Q: The target is a DUF4440 domain-containing protein from Hyphomicrobiales: MIASVSNDPTGAQVDVATSADEREVRAVLDRWVRAIRSHDLDAVCAERTDDIVMFDVPEPIRLAGMGEYRSSWVQYFAFEGSREFQLQDLHVVCGSDLAWAHALLRCEGVPEATARLTVGFVKQDGAWRVAHEHHSGPAK

The starting binder is a nanobody, numbered sequentially along its chain: QVQLVETGGGLVQPGGSLRLSCTASGFTDDIKVMTWYRQAPGKQRELVAVINLRSGKTNYTDSVRGRFTISRDNTKNMVYLQMNSLKPEDTAVYYCNVEYWGSWGQGTQVTVSS

The predicted pose of the binder on its target:
């Protein structure tokens, strides 16, 4: 195995998750960011669970299921800053069958230039999928 | 301060058409995106269509794509929703709103029944 499951400075393998699992969780997010920037709605919705729940900035208070999740991106793509969507300071906590992550969201030139994201992942049939997203900004 | 008033709703038979209007008083250059939503009885408000007022780019939810058209008349500070091939499931109160932070108006009722 050329990659350790952790960055332990002693070289000892930590029994948490393989480096392959964390790499794949990060890759899921990277593909998602690229899909948002290209306005590829099908690719944005890929690698999500069918029963995904999202808490987003605009109404409604909760988006439940793939249909509502997909529709939320229809509005966001109308904002030109969506093509500059990026994650900053991404931190991932990865177990063997559950993971979560948090990051800052940056979109140059739009009100959402400083927001935050929390993402929950599950592993289904050997594939990592997003089951929950929480997008928020500080209260004004 | 922007106030939004929706008009143009009514009773129509399946397959019919309606054109909704969103009149903005105080419509300003600060508003870049307008959105039509709808709320059927017992359901959450859901997105229908969106327009970028600067570029003219539009988008739609899947259930209305190809049947509804959102548009803007820059000379009148109005946004429209042309609804064609209406179905009973389009029955709802329709609202327009601005960006992510606008206030809701009273909406306009659309009823599609035979």
């Amino acid at each position: 195995m050329i990659a350790s499951v952790s960055n332990d400075p002693t070289g000892a393998q930590v029994d948490v998750a393989t480096s392959a699992d964390e790499r794949e969780v990060r890759a899921v997010l990277d593909r998602w960011v690229r899909a948002i920037r290209s306005h590829d709605l099908d690719a944005v919705c890929a690698e999500r669970t069918d029963d995904i729940v999202m808490f987003d900035v605009p109404e409604p208070i909760r988006l439940a299921g793939m249909g509502e999740y997909r529709s939320s991106w229809v509005q966001y793509f109308a904002f030109e800053g969506s093509r500059e969507f990026q994650l900053q300071d991404l931190h991932v906590v990865c177990g063997s069958d559950l993971a979560w992550a948090h990051a800052l969201l940056r979109c140059e030139g739009v009100p959402e230039a400083t927001a935050r994201l929390t993402v929950g992942f599950v592993k289904q049939d050997g594939a990592w999928r997003v089951a929950h997203e929480h997008h928020s900004g500080p209260a004004k | 301060q922007v106030q939004l008033v929706e008009t143009g709703g009514g009773l129509v038979q399946p397959g019919g058409s309606l054109r909704l209007s969103c009149t903005a008083s105080g419509f300003t250059d600060d508003i870049k995106v307008m959105t039509w939503y709808r709320q059927a009885p017992g359901k959450q408000r859901e997105l229908v269509a969106v327009i970028n007022l600067r570029s003219g780019k539009t988008n739609y939810t899947d259930s209305v794509r190809g049947r509804f058209t959102i548009s803007r008349d820059n000379t009148k500070n109005m946004v429209y929703l042309q609804m064609n091939s209406l179905k009973p499931e389009d029955t709802a109160v329709y609202y327009c709103n601005v960006e992510y932070w606008g206030s809701w108006g009273q909406g306009t009722q659309v009823t599609v029944s035979s």

A: All the structures and changes in binding discussed here are computed predictions, not measurements.

Q: What does T35S+N59F+Y100F do to the binder in the first round?

A: It ranks far worse, so the starting design remains the incumbent. There, binder T35 hydrogen-bonds to target Q75, binder N59 rests on target V74, and binder Y100 lies against target P58, Q75, Y76 and F79. The variant cannot be placed reliably on the target, and with all three CDR loops changed, no single mutation can be blamed.

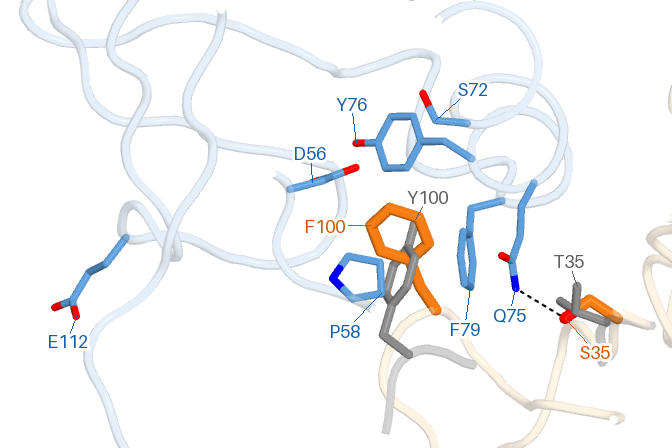
Y100F and T35S near target P58, Q75, Y76 and F79, with old side chains gray, new ones orange and target residues blue. In every panel, a dashed line is a polar contact in that particular model; the discussion ignores those that don't recur across predictions.

Q: What about Y100R alone?

A: It is predicted to be helpful and becomes the incumbent. In CDR3, the arginine gives up the tyrosine's contacts with target Q75 and Y76, keeps P58 and F79, and forms a salt bridge with D56. Pairing with that acidic side chain plausibly outweighs the lost packing.

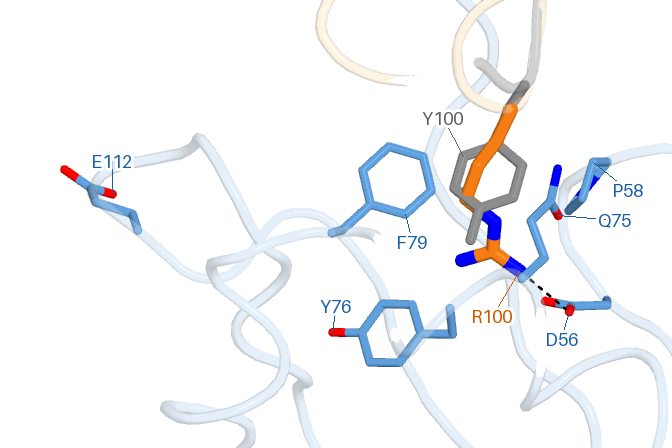
Y100R beside target D56, P58 and F79.

Q: And adding N52H?

A: The variant is predicted to bind much more weakly. Binder N52, in CDR2, hydrogen-bonds to the backbone of target A78. The histidine version has no trustworthy pose, but a reasonable inference is that its bulkier ring cannot reproduce the small amide's bonding geometry.

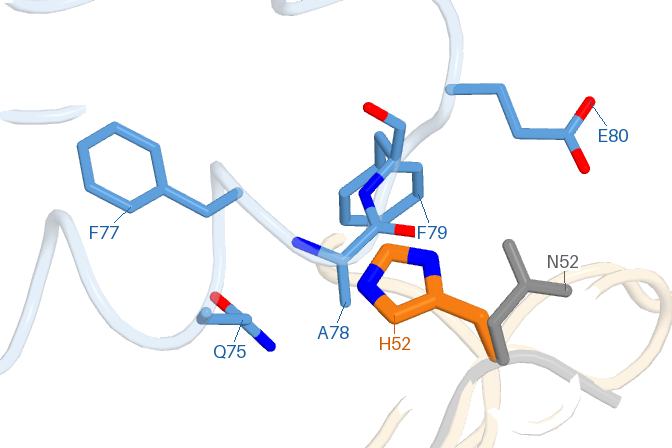
N52H overlaid on the earlier pose, near target A78, F79 and E80.

Q: How does V33W+N52F+R54K fare?

A: It ranks far below the incumbent, with no dependable placement. Binder V33, in CDR1, sits against target A78 and F79, while binder R54 has no lasting contact. Large rings at 33 and 52 may crowd this patch, and a phenylalanine side chain cannot hydrogen-bond to the target's backbone.

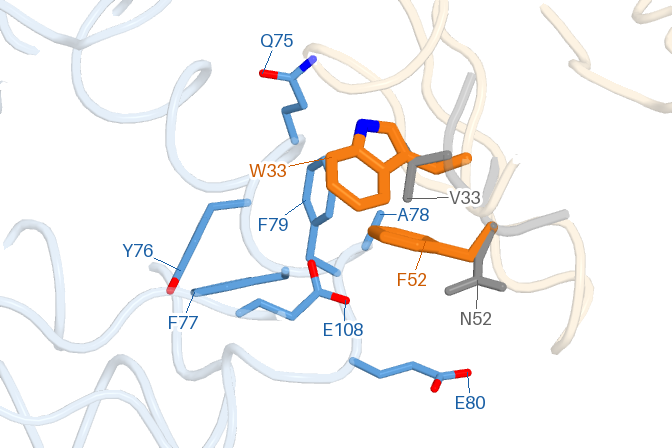
N52F and V33W overlaid on the earlier pose, around target A78, F79 and E80.

Q: What happens with V33L+S55K+K57I+E99Y?

A: This design is predicted to bind much more tightly and takes over as the incumbent, keeping R100. Binder L33 reaches target Q75 as well as A78 and F79. In CDR3, where E99 only grazes the target, Y99 lies against target P58, Q75 and F79. In CDR2, K55 rests on target E80, which the serine hardly reaches, and I57 covers target A78 and E80, whereas the previous incumbent's lysine has no stable partner.

The pose also shifts. Binder K32 meets target F79, and binder N59 hydrogen-bonds to the backbone of target V74. Binder Q44 leaves target P60, and the salt bridges from binder R45 and R100 to target E59 and D56 disappear. Fuller nonpolar packing around target A78 and F79 probably repays those losses, though the credit belongs to the whole set.

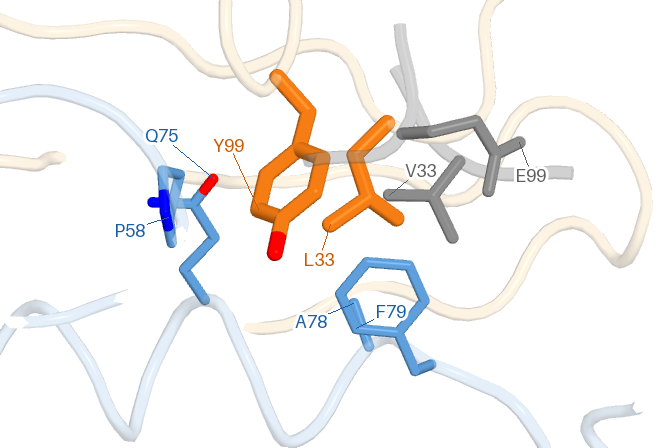
V33L and E99Y with target P58, Q75, A78 and F79.

Q: Where does L33M+N52T+R54Q+N59D land?

A: It ranks far worse. In the incumbent, binder N52 hydrogen-bonds to target E80 and the A78 backbone, and binder R54 forms a salt bridge with target E80. The mutations put these at risk, along with binder L33's packing. Aspartate at 59 also lacks the amide hydrogens that asparagine can offer the backbone of target V74. With the pose uncertain, the cause stays open.

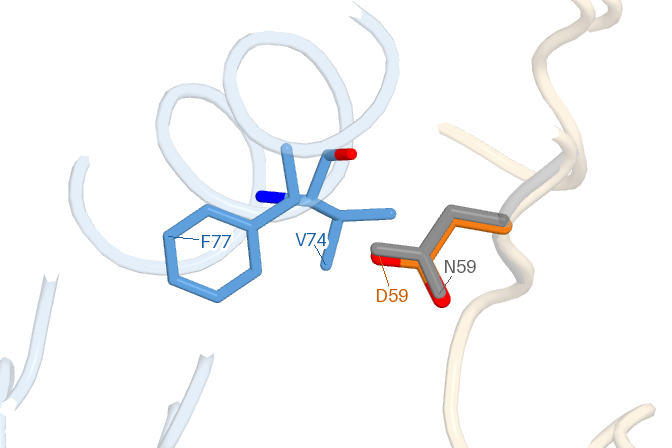
N59D overlaid on the earlier pose, beside target V74 and F77.

Q: What does L33W do by itself?

A: It is predicted to be very harmful. Leucine fits against target Q75, A78 and F79, while tryptophan yields no convincing complex. Since both valine and leucine are accommodated here, the large, rigid indole is probably too much for the space.

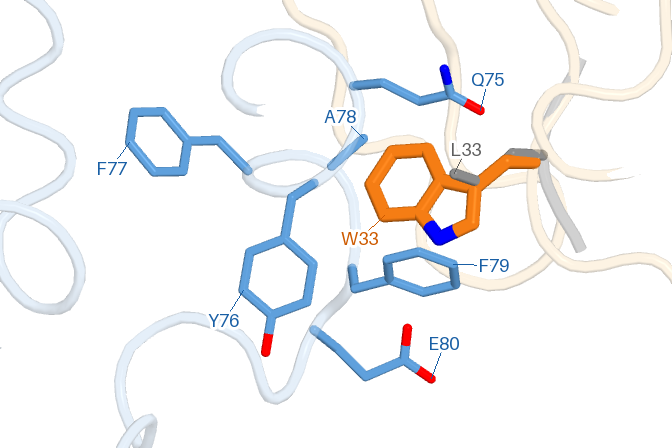
L33W overlaid on the earlier pose, among target Q75, A78 and F79.

Q: And R54K+R100Y+W101G?

A: It ranks better, and all three mutations pass into the new incumbent. Binder position 54 loses its salt bridge with target E80. Binder Y100 only brushes target V57 and P58, where the arginine packs against P58, and position 101 has no persistent contact before or after. These local changes do not explain the gain. Elsewhere, however, the binder's framework W104 now packs and hydrogen-bonds with target E59, perhaps because the altered CDR3 settles differently.

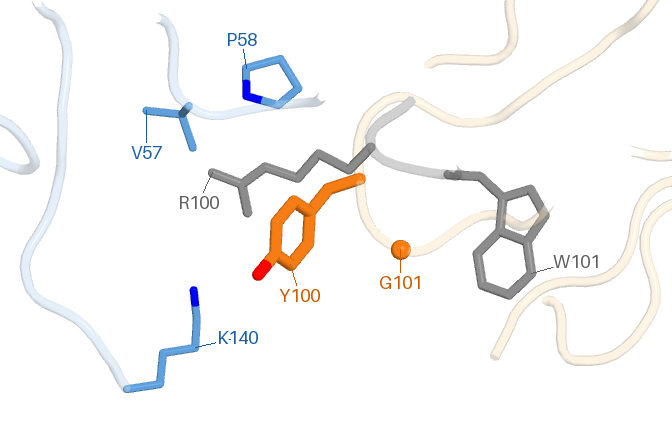
R100Y and W101G near target V57, P58 and K140.

Q: What comes of L33F+N59K+Y100W?

A: Binding is predicted to be much weaker, and no reliable pose emerges. Binder Y100 has little contact to lose, but L33 sits on target A78 and F79, and binder N59 bonds to the backbone of target V74. Phenylalanine may crowd the former site, and lysine may be too long for the latter.

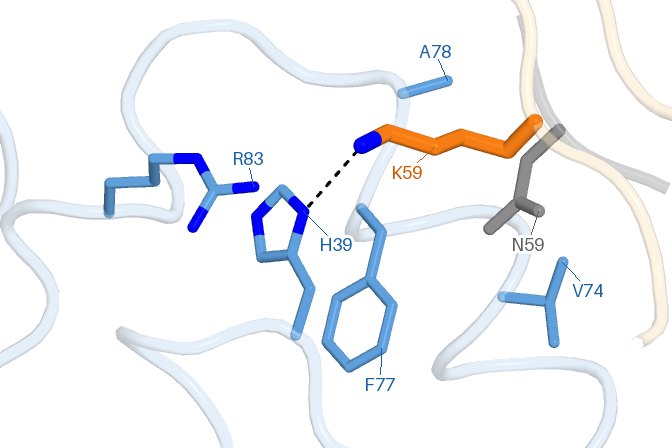
N59K with target H39, V74, F77, A78 and R83.

Q: How about L33V+I57K+Y99S+Y100K?

A: The combination is predicted to be very harmful. Its own contacts are uncertain, but it shrinks binder L33 and Y99, which both lean on target F79, and puts a charge where binder I57 covers target A78. Thinner nonpolar packing is a likely cause.

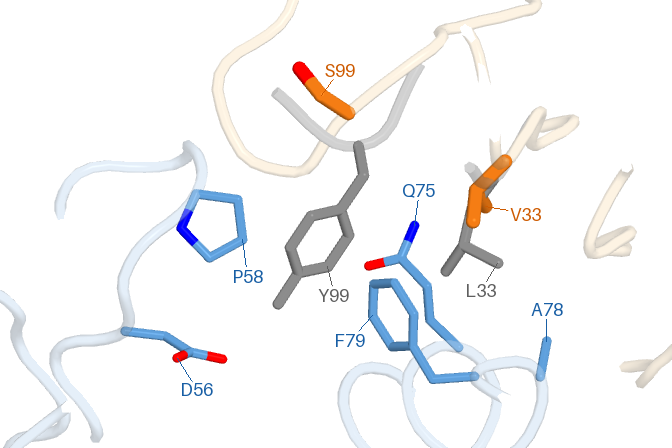
Y99S and L33V overlaid on the earlier pose, near target P58, Q75, A78 and F79.

Q: What is the result for V50S+N52K+Y99I?

A: It ranks far worse and cannot be positioned with confidence. In the incumbent, binder V50 in CDR2 lies against target Q75 and A78, and serine would offer less nonpolar surface there. The binder also gives up N52's hydrogen-bonding amide and Y99's broad ring, so any of the three could matter.

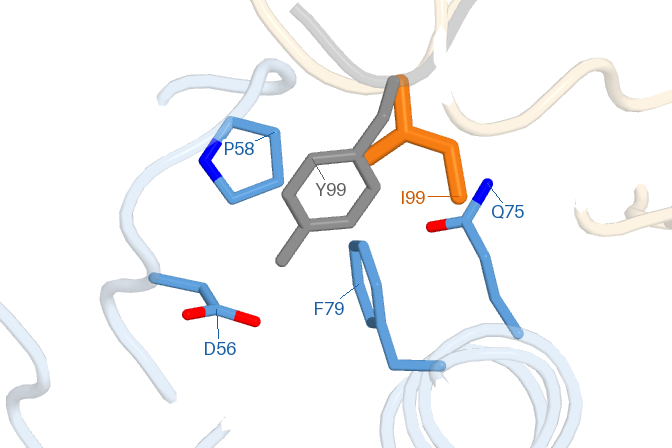
Y99I overlaid on the earlier pose, beside target P58, Q75 and F79.

Q: And for D29S+K55S+Y99S+Y100W?

A: This one is predicted to bind much more weakly. Binder S99 loses the tyrosine's hold on target P58 and F79 and scarcely reaches Q75. Binder S55 gains a hydrogen bond to target E80, and binder W100 bonds and packs with target Q75, while CDR1 position 29 stays out of contact. The new bonds apparently cannot make up for the missing ring.

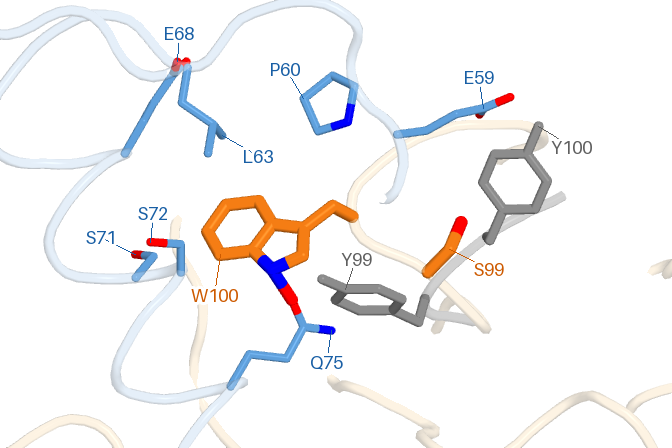
Y100W and Y99S, with the old binder overlaid on the new pose, near target E59, S71, S72 and Q75.

Q: How does L33P+K55D+Y99S compare?

A: It ranks far behind the incumbent. Binder P33 still touches target A78 and F79, but binder S99 keeps only target Q75. Binder D55 loses contact with target E80, plausibly through repulsion between like charges. The binder's framework Q44 and R45 pick up contacts around target E59, P60 and R62, yet binder T35 loses its bond and V50 its packing with target Q75, and binder N52 lets go of target E80. The framework gains seem a poor exchange for that central grip.

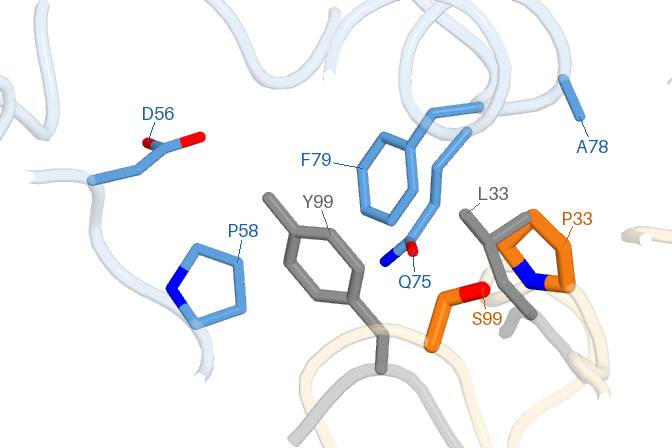
Y99S and L33P with target P58, Q75, A78 and F79.

Q: What does K55S+I57T+Y99S+G102S do?

A: These mutations are predicted to be very harmful together. Binder S55 and T57 no longer engage the target's A78 and E80 patch, binder S99 merely skims target Q75, and binder S102 loses glycine's faint touch on target E59. Binder K32 also leaves target F79. New packing from binder Q44 and Y100 onto target P60 and P58 appears insufficient to compensate.

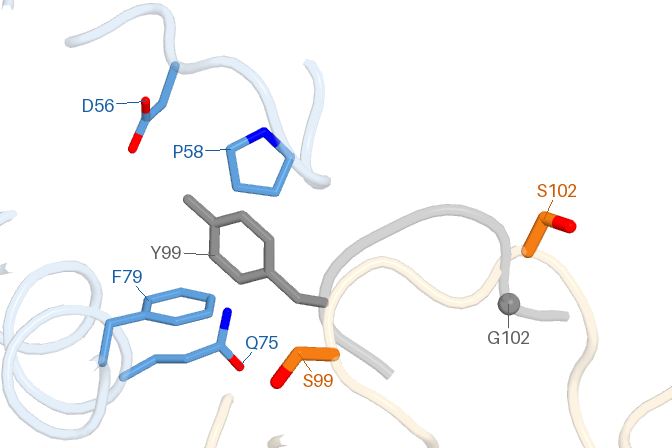
Y99S and G102S near target D56, P58, Q75 and F79.

Q: What about L33G+N52S+I57F?

A: Much weaker binding is predicted. Without a side chain, binder G33 loses target A78 and hardly meets F79. Binder S52 touches target F79 but lacks the asparagine's hydrogen bonds, and binder F57 keeps target E80 but not A78. Binder W104 also stops packing against target E59. Gains elsewhere, including a salt bridge from binder D30 to target K140, seemingly do not offset the loosening around target A78.

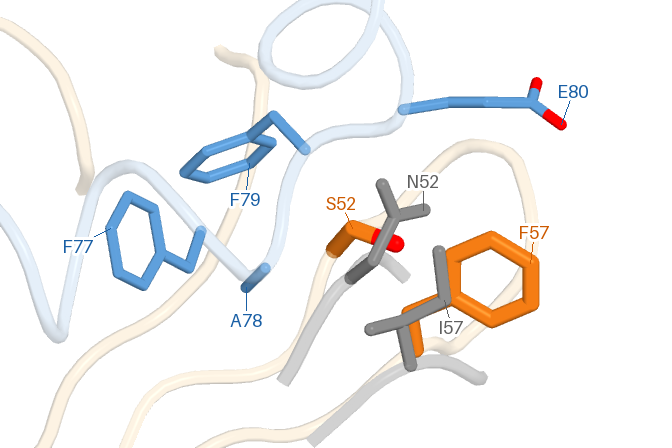
N52S and I57F beside target F77, A78, F79 and E80.

Q: How does the round with L33Y+N52P+I57N+N97D go?

A: The variant ranks far worse, with no credible pose. Binder N97, in CDR3, only grazes target E59, though an aspartate there could be repelled. The other three positions all meet target A78 in the incumbent. Tyrosine may be too bulky, proline cannot donate a hydrogen bond, and asparagine is more polar than isoleucine, but their effects cannot be separated.

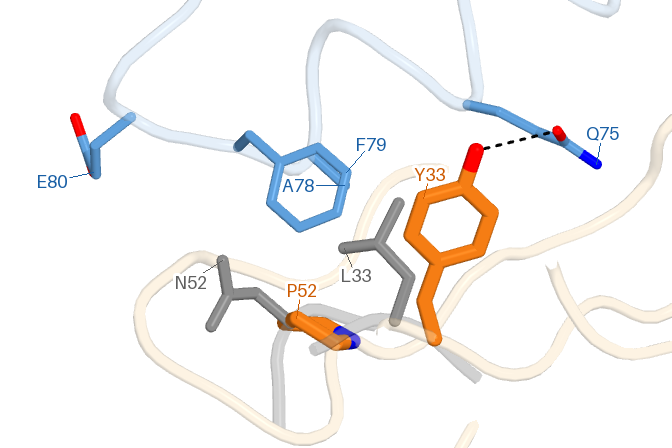
L33Y and N52P among target Q75, A78, F79 and E80.

Q: And I57V+N59Q+Y99M+Y100E?

A: It is predicted to bind far more weakly. Binder M99 retains the tyrosine's partners, target P58, Q75 and F79. However, binder V57 only brushes target F77 and A78, and binder Q59 packs against target V74, F77 and A78 without the backbone hydrogen bond. Binder E100 loses the tyrosine's light contact, and binder W104 parts from target E59. Even conservative changes in length may therefore matter, although none is isolated here.

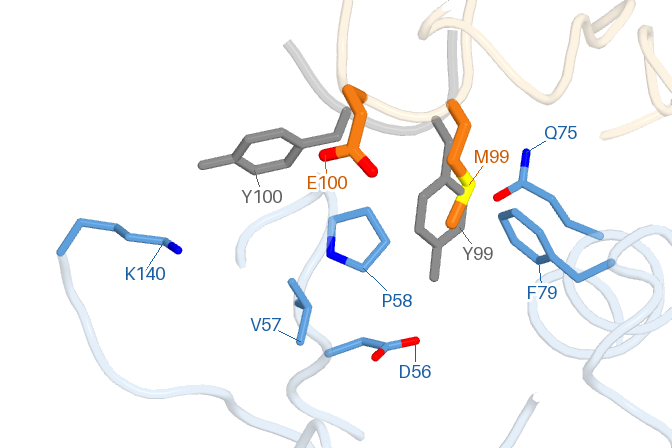
Y99M and Y100E near target D56, V57, P58, Q75 and F79.

Q: Which design is best overall?

A: The incumbent from round eight, which ranks far better than the start and has a confidently predicted interface. It carries V33L+R54K+S55K+K57I+E99Y+W101G, with position 100 back to tyrosine: QVQLVETGGGLVQPGGSLRLSCTASGFTDDIKLMTWYRQAPGKQRELVAVINLKKGITNYTDSVRGRFTISRDNTKNMVYLQMNSLKPEDTAVYYCNVYYGGSWGQGTQVTVSS

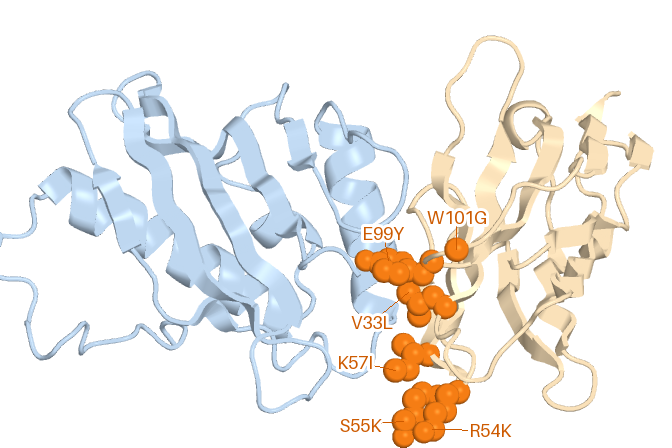
The final complex, with the target pale blue, the binder pale orange and side chains that differ from the start as orange spheres.

Q: What does this target want from a binder?

A: The predictions favor close nonpolar packing over target A78, F79 and P58, supplied by medium aliphatic side chains at binder 33, 50 and 57 and a tyrosine at 99. They also favor asparagines at binder 52 and 59, which bond to the backbone of target A78 and V74. Every variant replacing either ranks far worse, though only N52H is a lone mutation.

Around that core in the best model, binder T35 and Y37 hydrogen-bond to target Q75, binder L47 covers target V74 and Q75, and binder W104 holds target E59. Charges are complementary, with binder K32, K55 and D62 meeting target E108, E80 and R70, respectively. Binder positions 54, 100 and 101 appear more adaptable.

The predictions disfavor tryptophan at binder 33 and histidine at 52. Combined mutations also suggest avoiding other rings or glycine at 33, serine at 99, an acid at 55, and smaller or polar residues at 57. New polar contacts elsewhere do not rescue the variants that give up the central packing.